The target is a beta/gamma crystallin-related protein from Prosthecobacter sp.

Target sequence: MKLHHTLLLTLFGLLTLASCSGHLPNTSPAYYNPNCYANIYEDSDLHGEVVQIQGPASFSSLKHLKGRDWDSMISSIQTGPGCWLVLYKDKDFKDTSMVIGPNTTTAKLGEMDDEVESIKVFDRLP

Starting nanobody (numbered sequentially, not by an antibody scheme): DVQLQASGGGSVQAGGSLRLSCVASQNISSFGYMGWYRQVPGSQRERVALILSGGTYYAGSVEGRFTISRDNAKNSIYLQMNNLKPEDSAVYYCRAWRSRPYWGQGTQVTVSS

All structures and binding outcomes described here are computed predictions, and none has been measured experimentally.

The first mutant changes the nanobody's Tyr33 to His in CDR1 and Ser99 to Arg in CDR3, and is predicted to weaken binding greatly. No reliable binding mode emerges. In the starting design, which remains the template, Tyr33 rests against target Leu125 and hydrogen-bonds to the backbone of target Pro126, while Ser99 only grazes target Tyr88 and Phe93. The shorter His may miss these contacts, or the long Arg may fit poorly.

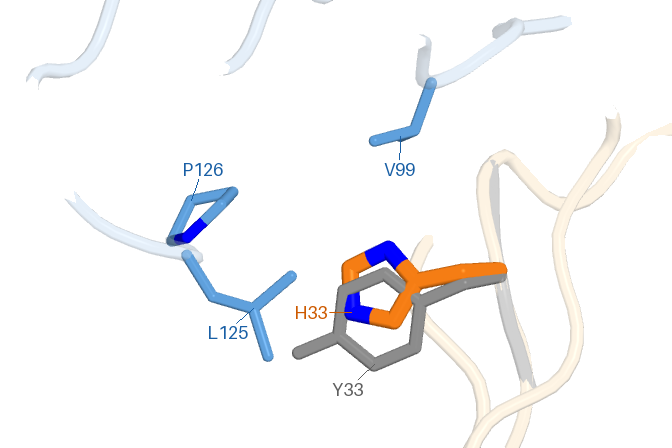
Tyr33 to His, overlaid on the template pose near target Val99, Leu125 and Pro126, with the old side chain gray, the new one orange and target residues blue. Each close-up shows one of several predicted models, with close polar atoms joined by dashes; the description keeps to bonds found in a majority of the models.

With Ser53 to Pro in CDR2 and Trp97 to Lys in CDR3, predicted binding is sharply reduced. The nanobody cannot be placed with confidence. Its Trp97 lies against target Val86, Val99, Phe122 and Pro126, a nonpolar patch that probably suits an indole better than a charged amine. Its Ser53 touches target Met98 and hydrogen-bonds to the backbone of target Val99, a bond that Pro has no donor to make.

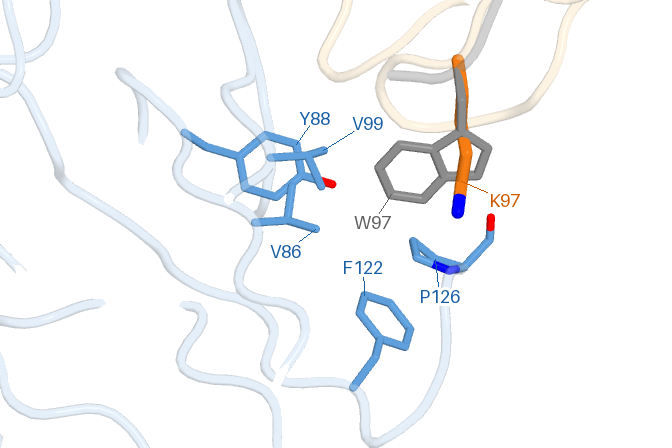
Trp97 to Lys, overlaid on the template pose near target Val86, Val99, Phe122 and Pro126.

Combining Tyr33 to Thr with Leu50 to Ile in CDR2 is predicted to strengthen binding. Thr33 gives up target Leu125 and Pro126 for target Val99, and Ile50 keeps the nonpolar contact with Leu125. Framework Arg47 gains a hydrogen bond to the Leu125 backbone and binder Ser99 settles against target Tyr88, while Ser53 and Trp97 lose their packing on target Met98 and Val99, respectively. Neither mutation can be credited alone, and both enter the template.

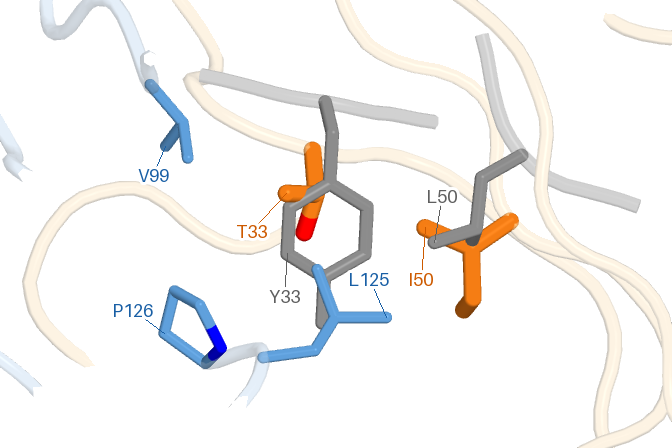
Tyr33 to Thr and Leu50 to Ile, with target Val99, Leu125 and Pro126.

Ser30 to Leu in CDR1, paired with Tyr57 to Leu in CDR2, is predicted to be highly damaging. The model finds no dependable arrangement. In the template, Ser30 forms a main-chain hydrogen bond with the backbone of target Ser97, and Tyr57 leans on target Trp84 and Leu125. Leu could in principle keep either kind of contact, so a mismatch of size or shape is one possibility.

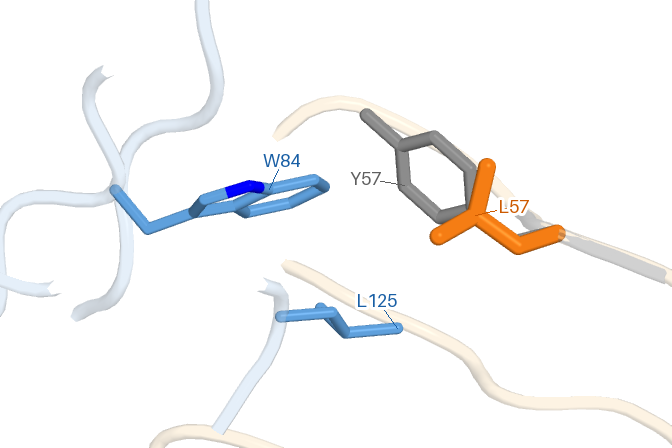
Tyr57 to Leu, overlaid on the template pose near target Trp84 and Leu125.

The modelled interface deteriorates with Gly32 to Ala, Ser53 to Thr and Arg98 to Gly. Ala32 and Gly98 retain their backbone hydrogen bonds to target Ser97 and Tyr88, respectively, and the new methyl of Ala32 meets target Val86. Thr53 finds no lasting partner. The nanobody shifts, however: Thr33 reaches target Pro126, but Ser30 loses its bond to target Ser97, and Trp97 leaves target Val86 and Pro126. These losses plausibly outweigh the gains.

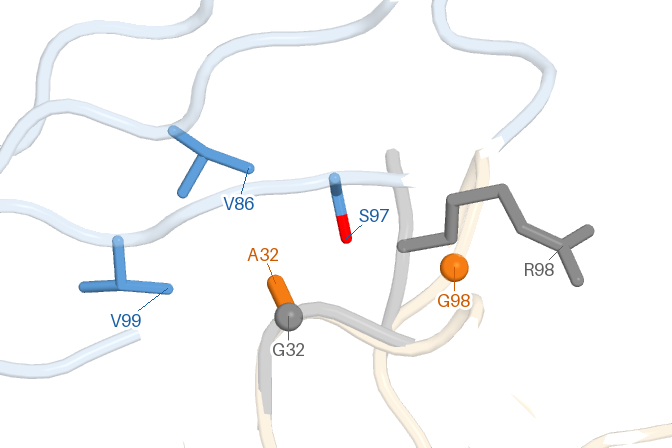
Gly32 to Ala and Arg98 to Gly, with the old binder overlaid on the new pose near target Val86, Ser97 and Val99.

Predicted binding is much weaker for Ser30 to Thr together with Leu52 to Asn in CDR2. The mutant has no well-defined pose. Template Leu52 sits against target Val99, where a polar amide would probably be a poor substitute for hydrocarbon. Thr30 could still offer a backbone bond to target Ser97, though this pair does not separate the effects.

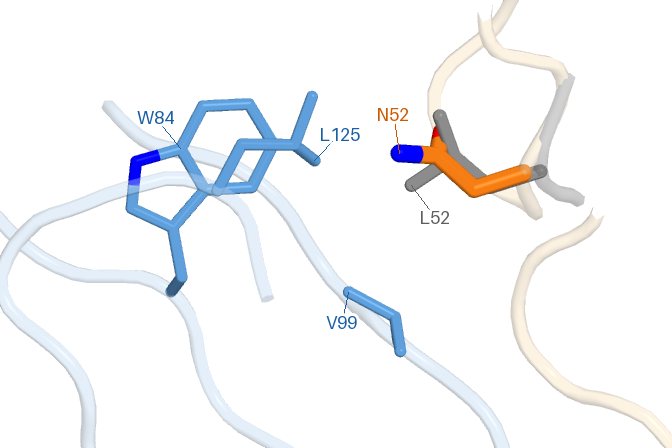
Leu52 to Asn, overlaid on the template pose near target Trp84, Val99 and Leu125.

For Thr33 to Tyr with Ser99 to Asn, predicted binding is improved. Tyr33 trades target Val99 for its original contacts with Leu125 and the Pro126 backbone. Asn99 stays against target Tyr88, and its longer polar side chain reaches the backbone of target Phe93. Binder Trp97 regains target Val99 and Arg98 adds a backbone bond to target Ser97, although Arg47 loses its bond to target Leu125. This becomes the template, differing from the start by Ile50 and Asn99.

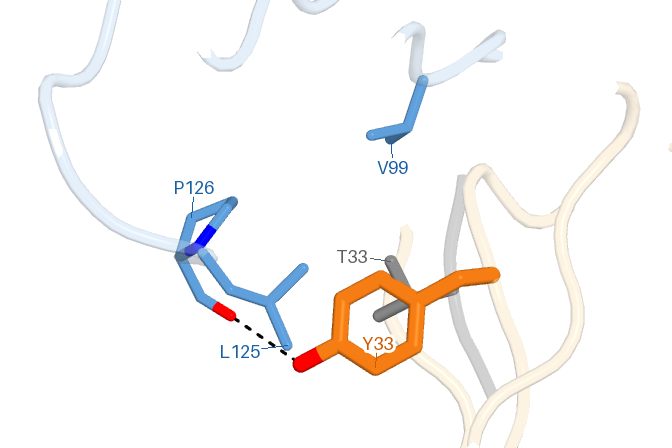
Thr33 to Tyr, with target Val99, Leu125 and Pro126.

A mutant carrying Ser30 to Arg, Tyr33 to Phe and Ile50 to Met is predicted to weaken binding severely. Its placement is uncertain. Phe lacks the hydroxyl that binder Tyr33 offers to target Pro126, and Met puts a flexible chain where Ile50 meets target Leu125. Arg is also far larger than Ser30, which now nestles against target Thr96. Any of these could contribute.

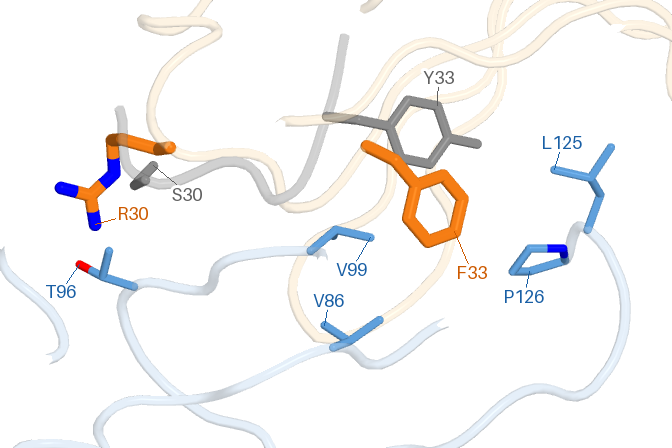
Tyr33 to Phe and Ser30 to Arg, with target Val86, Thr96, Val99, Leu125 and Pro126.

With Ser30 to Val, Tyr33 to Gln and, in CDR3, Arg95 to Leu, the modelled interface deteriorates drastically. No credible complex forms. Template Tyr33 and Arg95 both hydrogen-bond to the backbone of target Pro126, the last residue of the chain shown. Leu cannot supply that bond, Gln offers no ring to target Leu125, and Val removes a hydroxyl beside target Thr96.

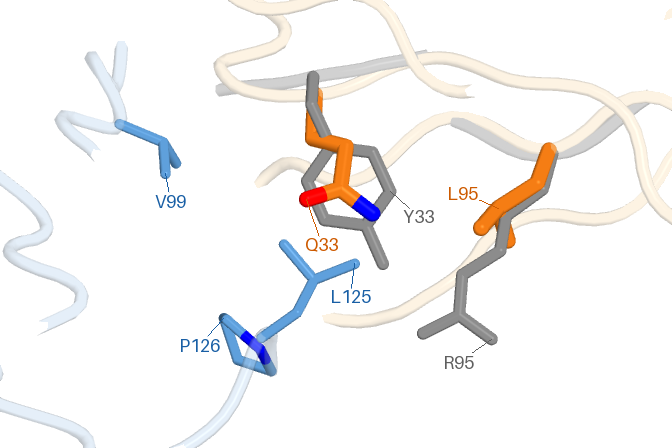
Tyr33 to Gln and Arg95 to Leu, overlaid on the template pose near target Val99, Leu125 and Pro126.

Ser29 to Leu in CDR1 with Tyr33 to Phe leaves predicted binding greatly reduced. The pose is unresolved. Binder Ser29 only brushes target Thr96 and Ser97, which draws attention to the missing Tyr hydroxyl at target Pro126. Yet an earlier template managed without that bond using Thr33, and an effect of Leu29 on the loop cannot be excluded.

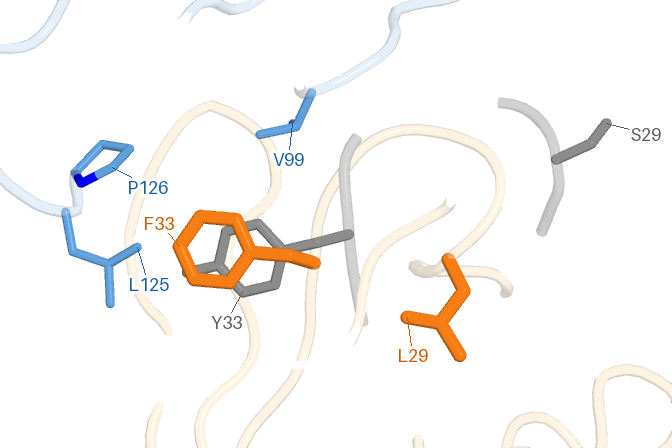
Tyr33 to Phe and Ser29 to Leu, with target Val99, Leu125 and Pro126.

Changing Ser53 to Asp and Tyr57 to Ile is predicted to be very damaging. The nanobody adopts no convincing orientation. Asp brings a negative charge to a position that skims the nonpolar target residues Met98 and Val99, while Ile replaces the aromatic ring lying against target Trp84. Their separate effects are unknown.

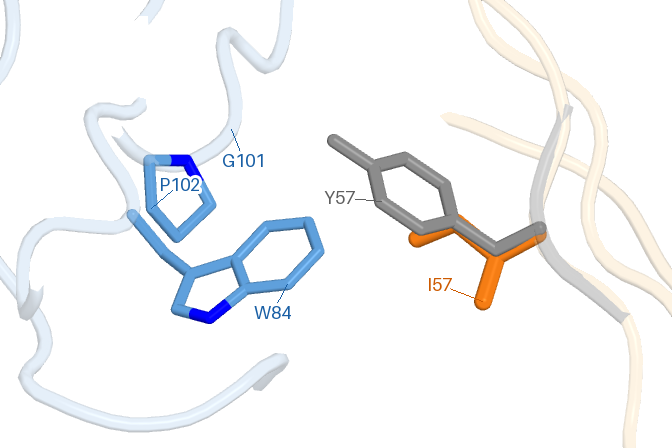
Tyr57 to Ile, overlaid on the template pose near target Trp84, Gly101 and Pro102.

When Tyr33 to Glu accompanies Ser53 to Asp, predicted binding is far weaker. No trustworthy pose is obtained. Glu33 removes the ring from target Leu125 and, being normally ionized, cannot donate a hydrogen bond to target Pro126. Asp53 adds another carboxylate near target Met98 and Val99. Both charges may be costly to strip of water beside these nonpolar residues.

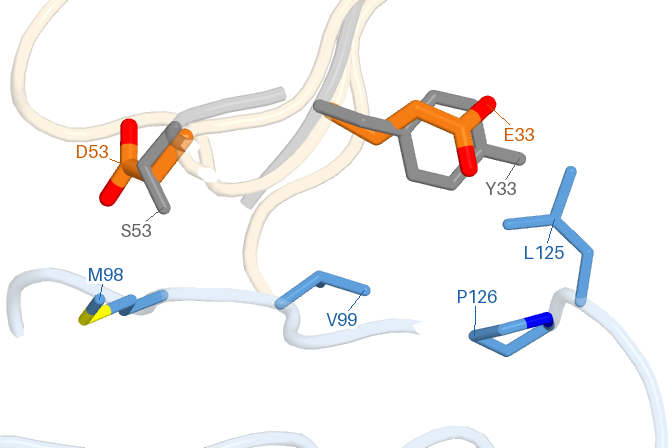
Tyr33 to Glu and Ser53 to Asp, overlaid on the template pose near target Met98, Val99, Leu125 and Pro126.

Phe31 to Asn in CDR1 and Leu52 to Gly are together predicted to weaken binding substantially. The model cannot settle on a complex. Gly removes the side chain that covers target Val99 and may loosen CDR2. Binder Phe31 has only glancing contact with target Ser97, so any cost of replacing it may lie in the shape of its own loop.

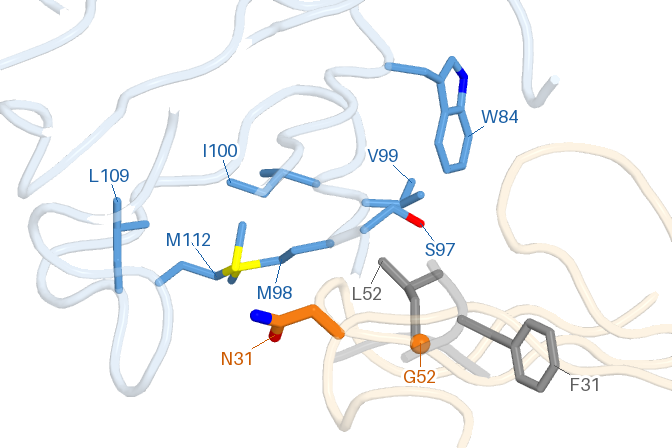
Phe31 to Asn and Leu52 to Gly, overlaid on the template pose near target Trp84, Ser97, Met98 and Val99.

Predicted binding is heavily reduced by Phe31 to Val with Arg95 to Val. The binding mode is indeterminate. At binder position 95, Val has neither the reach nor the donor groups to bond with the backbone of target Pro126. The slight contact of Phe31 with target Ser97 says little about that mutation's share.

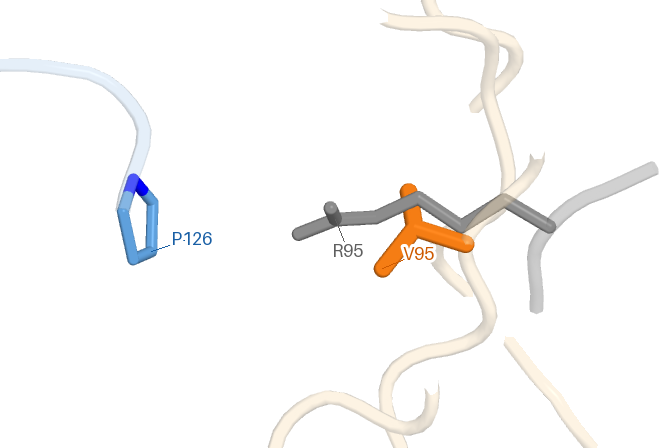
Arg95 to Val, with target Pro126.

With Leu52 to Met, Tyr57 to Ile and Arg95 to Lys, the modelled interface improves. Met52 keeps target Val99 and extends to target Trp84, which Ile57 also contacts. Lys95 retains a positive charge but only grazes target Pro126, without the hydrogen bond. Binder Trp97 loses target Phe122, and Asn99 loses its bond to target Phe93. Broader nonpolar cover of Trp84 may compensate. All three mutations join the template, and the acceptance of Ile57 here casts suspicion on its earlier partner, Asp53.

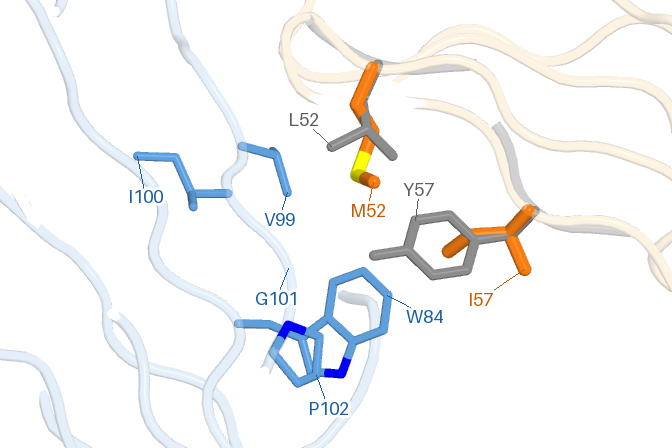
Tyr57 to Ile and Leu52 to Met, with target Trp84, Val99, Ile100, Gly101 and Pro102.

Phe31 to Ile plus Ile50 to Thr is predicted to be strongly damaging. No pose is well supported. Thr keeps the branching of Ile50 but is smaller and more polar, probably a poorer match for target Leu125. Binder Phe31, though still marginal at target Ser97, may again matter for loop shape.

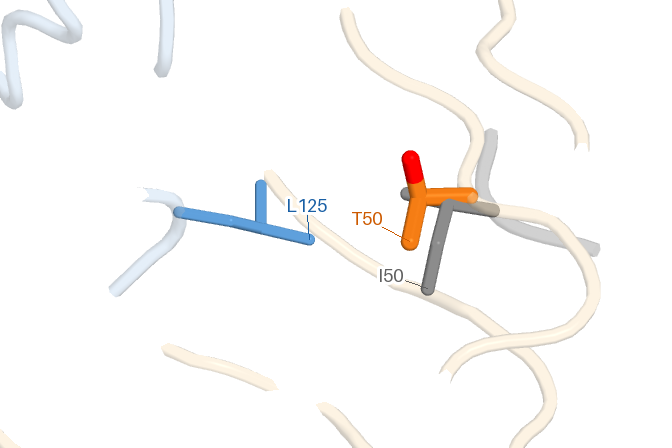
Ile50 to Thr, with target Leu125.

For Ile50 to Phe with Ser53 to Asp, predicted binding is much weaker. Phe50 still lies against target Leu125, while Asp53 has no persistent contact with the target. Binder Trp97 recovers target Phe122, and Ser30 loses its packing on target Thr96. These modest changes do not explain so large a decline, although every mutant containing Asp53 has fared poorly.

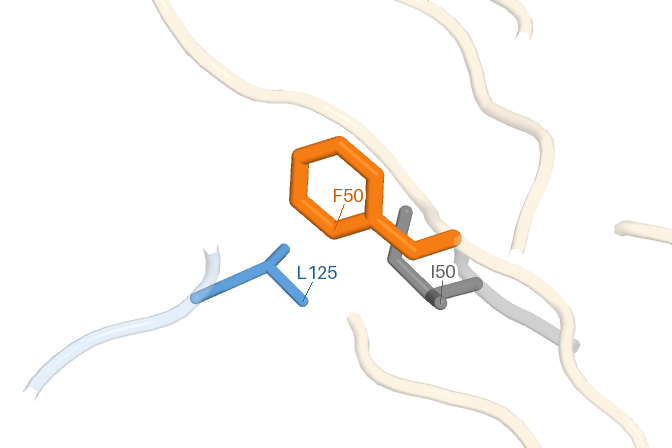
Ile50 to Phe, with target Leu125.

Ser30 to Thr and Ser53 to Thr leave predicted binding essentially unchanged. Thr30 preserves the packing on target Thr96 and the main-chain bond with target Ser97, Thr53 just brushes target Met98, and Asn99 regains its bond to target Phe93. Small hydroxyl side chains appear to suit both sites, suggesting that the earlier losses involving these mutations owed more to their partners. The template is kept.

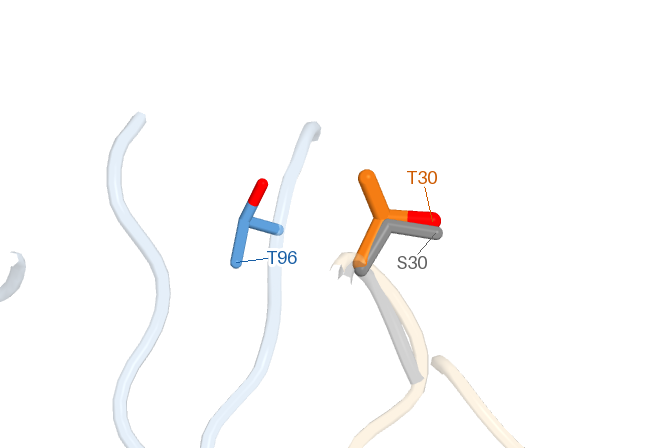
Ser30 to Thr, with target Thr96.

Ser30 to Asp combined with Met52 to Leu is predicted to weaken binding markedly. Asp30 keeps the main-chain bond with target Ser97 and exchanges packing on target Thr96 for a hydrogen bond. Leu52 holds target Val99 but no longer reaches Trp84, while binder Trp97 recovers target Phe122. Leu52 served earlier beside Tyr57, so it may cover Trp84 inadequately beside the smaller Ile57. The new charge at position 30 could also be responsible.

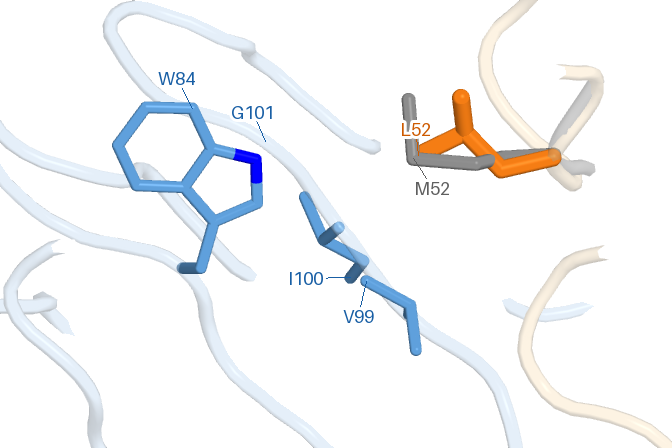
Met52 to Leu, with target Trp84, Val99, Ile100 and Gly101.

The best design overall is the template carrying Leu50 to Ile, Leu52 to Met, Tyr57 to Ile, Arg95 to Lys and Ser99 to Asn. Its predicted binding is much stronger than that of the starting nanobody, with moderate confidence in the modelled interface.

Final sequence: DVQLQASGGGSVQAGGSLRLSCVASQNISSFGYMGWYRQVPGSQRERVAIIMSGGTIYAGSVEGRFTISRDNAKNSIYLQMNNLKPEDSAVYYCKAWRNRPYWGQGTQVTVSS

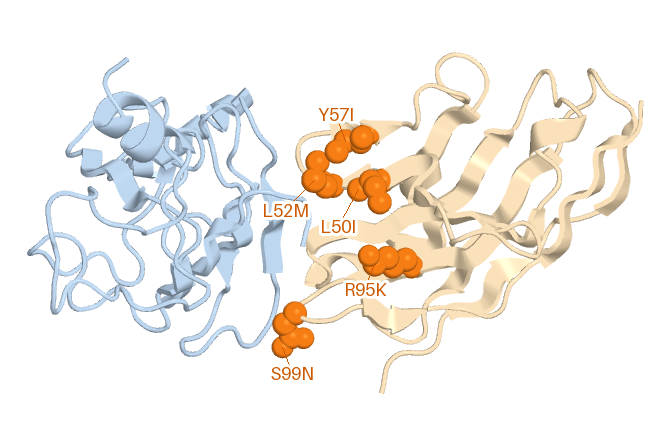
The whole final complex, with the target pale blue, the binder pale orange and the side chains that differ from the start as orange spheres.

For this target, the predictions favor nonpolar side chains over its hydrophobic surface, flanked by hydrogen bonds involving the backbone. Binder Trp97 covers target Val86, Val99 and Pro126, Met52 spans target Val99 and Trp84, Ile57 adds to the cover of Trp84, and Ile50 meets target Leu125. Tyr33 supplies both a ring for target Leu125 and a donor for target Pro126, with Thr the only replacement seen in an improved mutant. The main chain of binder Ser30, Gly32 and Arg98 engages target Ser97, with Arg98 also bonding to target Tyr88, against which the compact, polar Asn99 rests. The predictions also favor Ser or Thr at binder positions 30 and 53, Arg or Lys at 95, and retaining Phe31.

They disfavor Asp or Pro at binder position 53, polar or very small residues at 50 and 52, Phe or Met at 50, charge at 33 or 97, aliphatic residues at 95, and bulky or charged residues at 30. Because every mutant combines mutations, these preferences are inferred from recurring patterns and contacts rather than from isolated effects.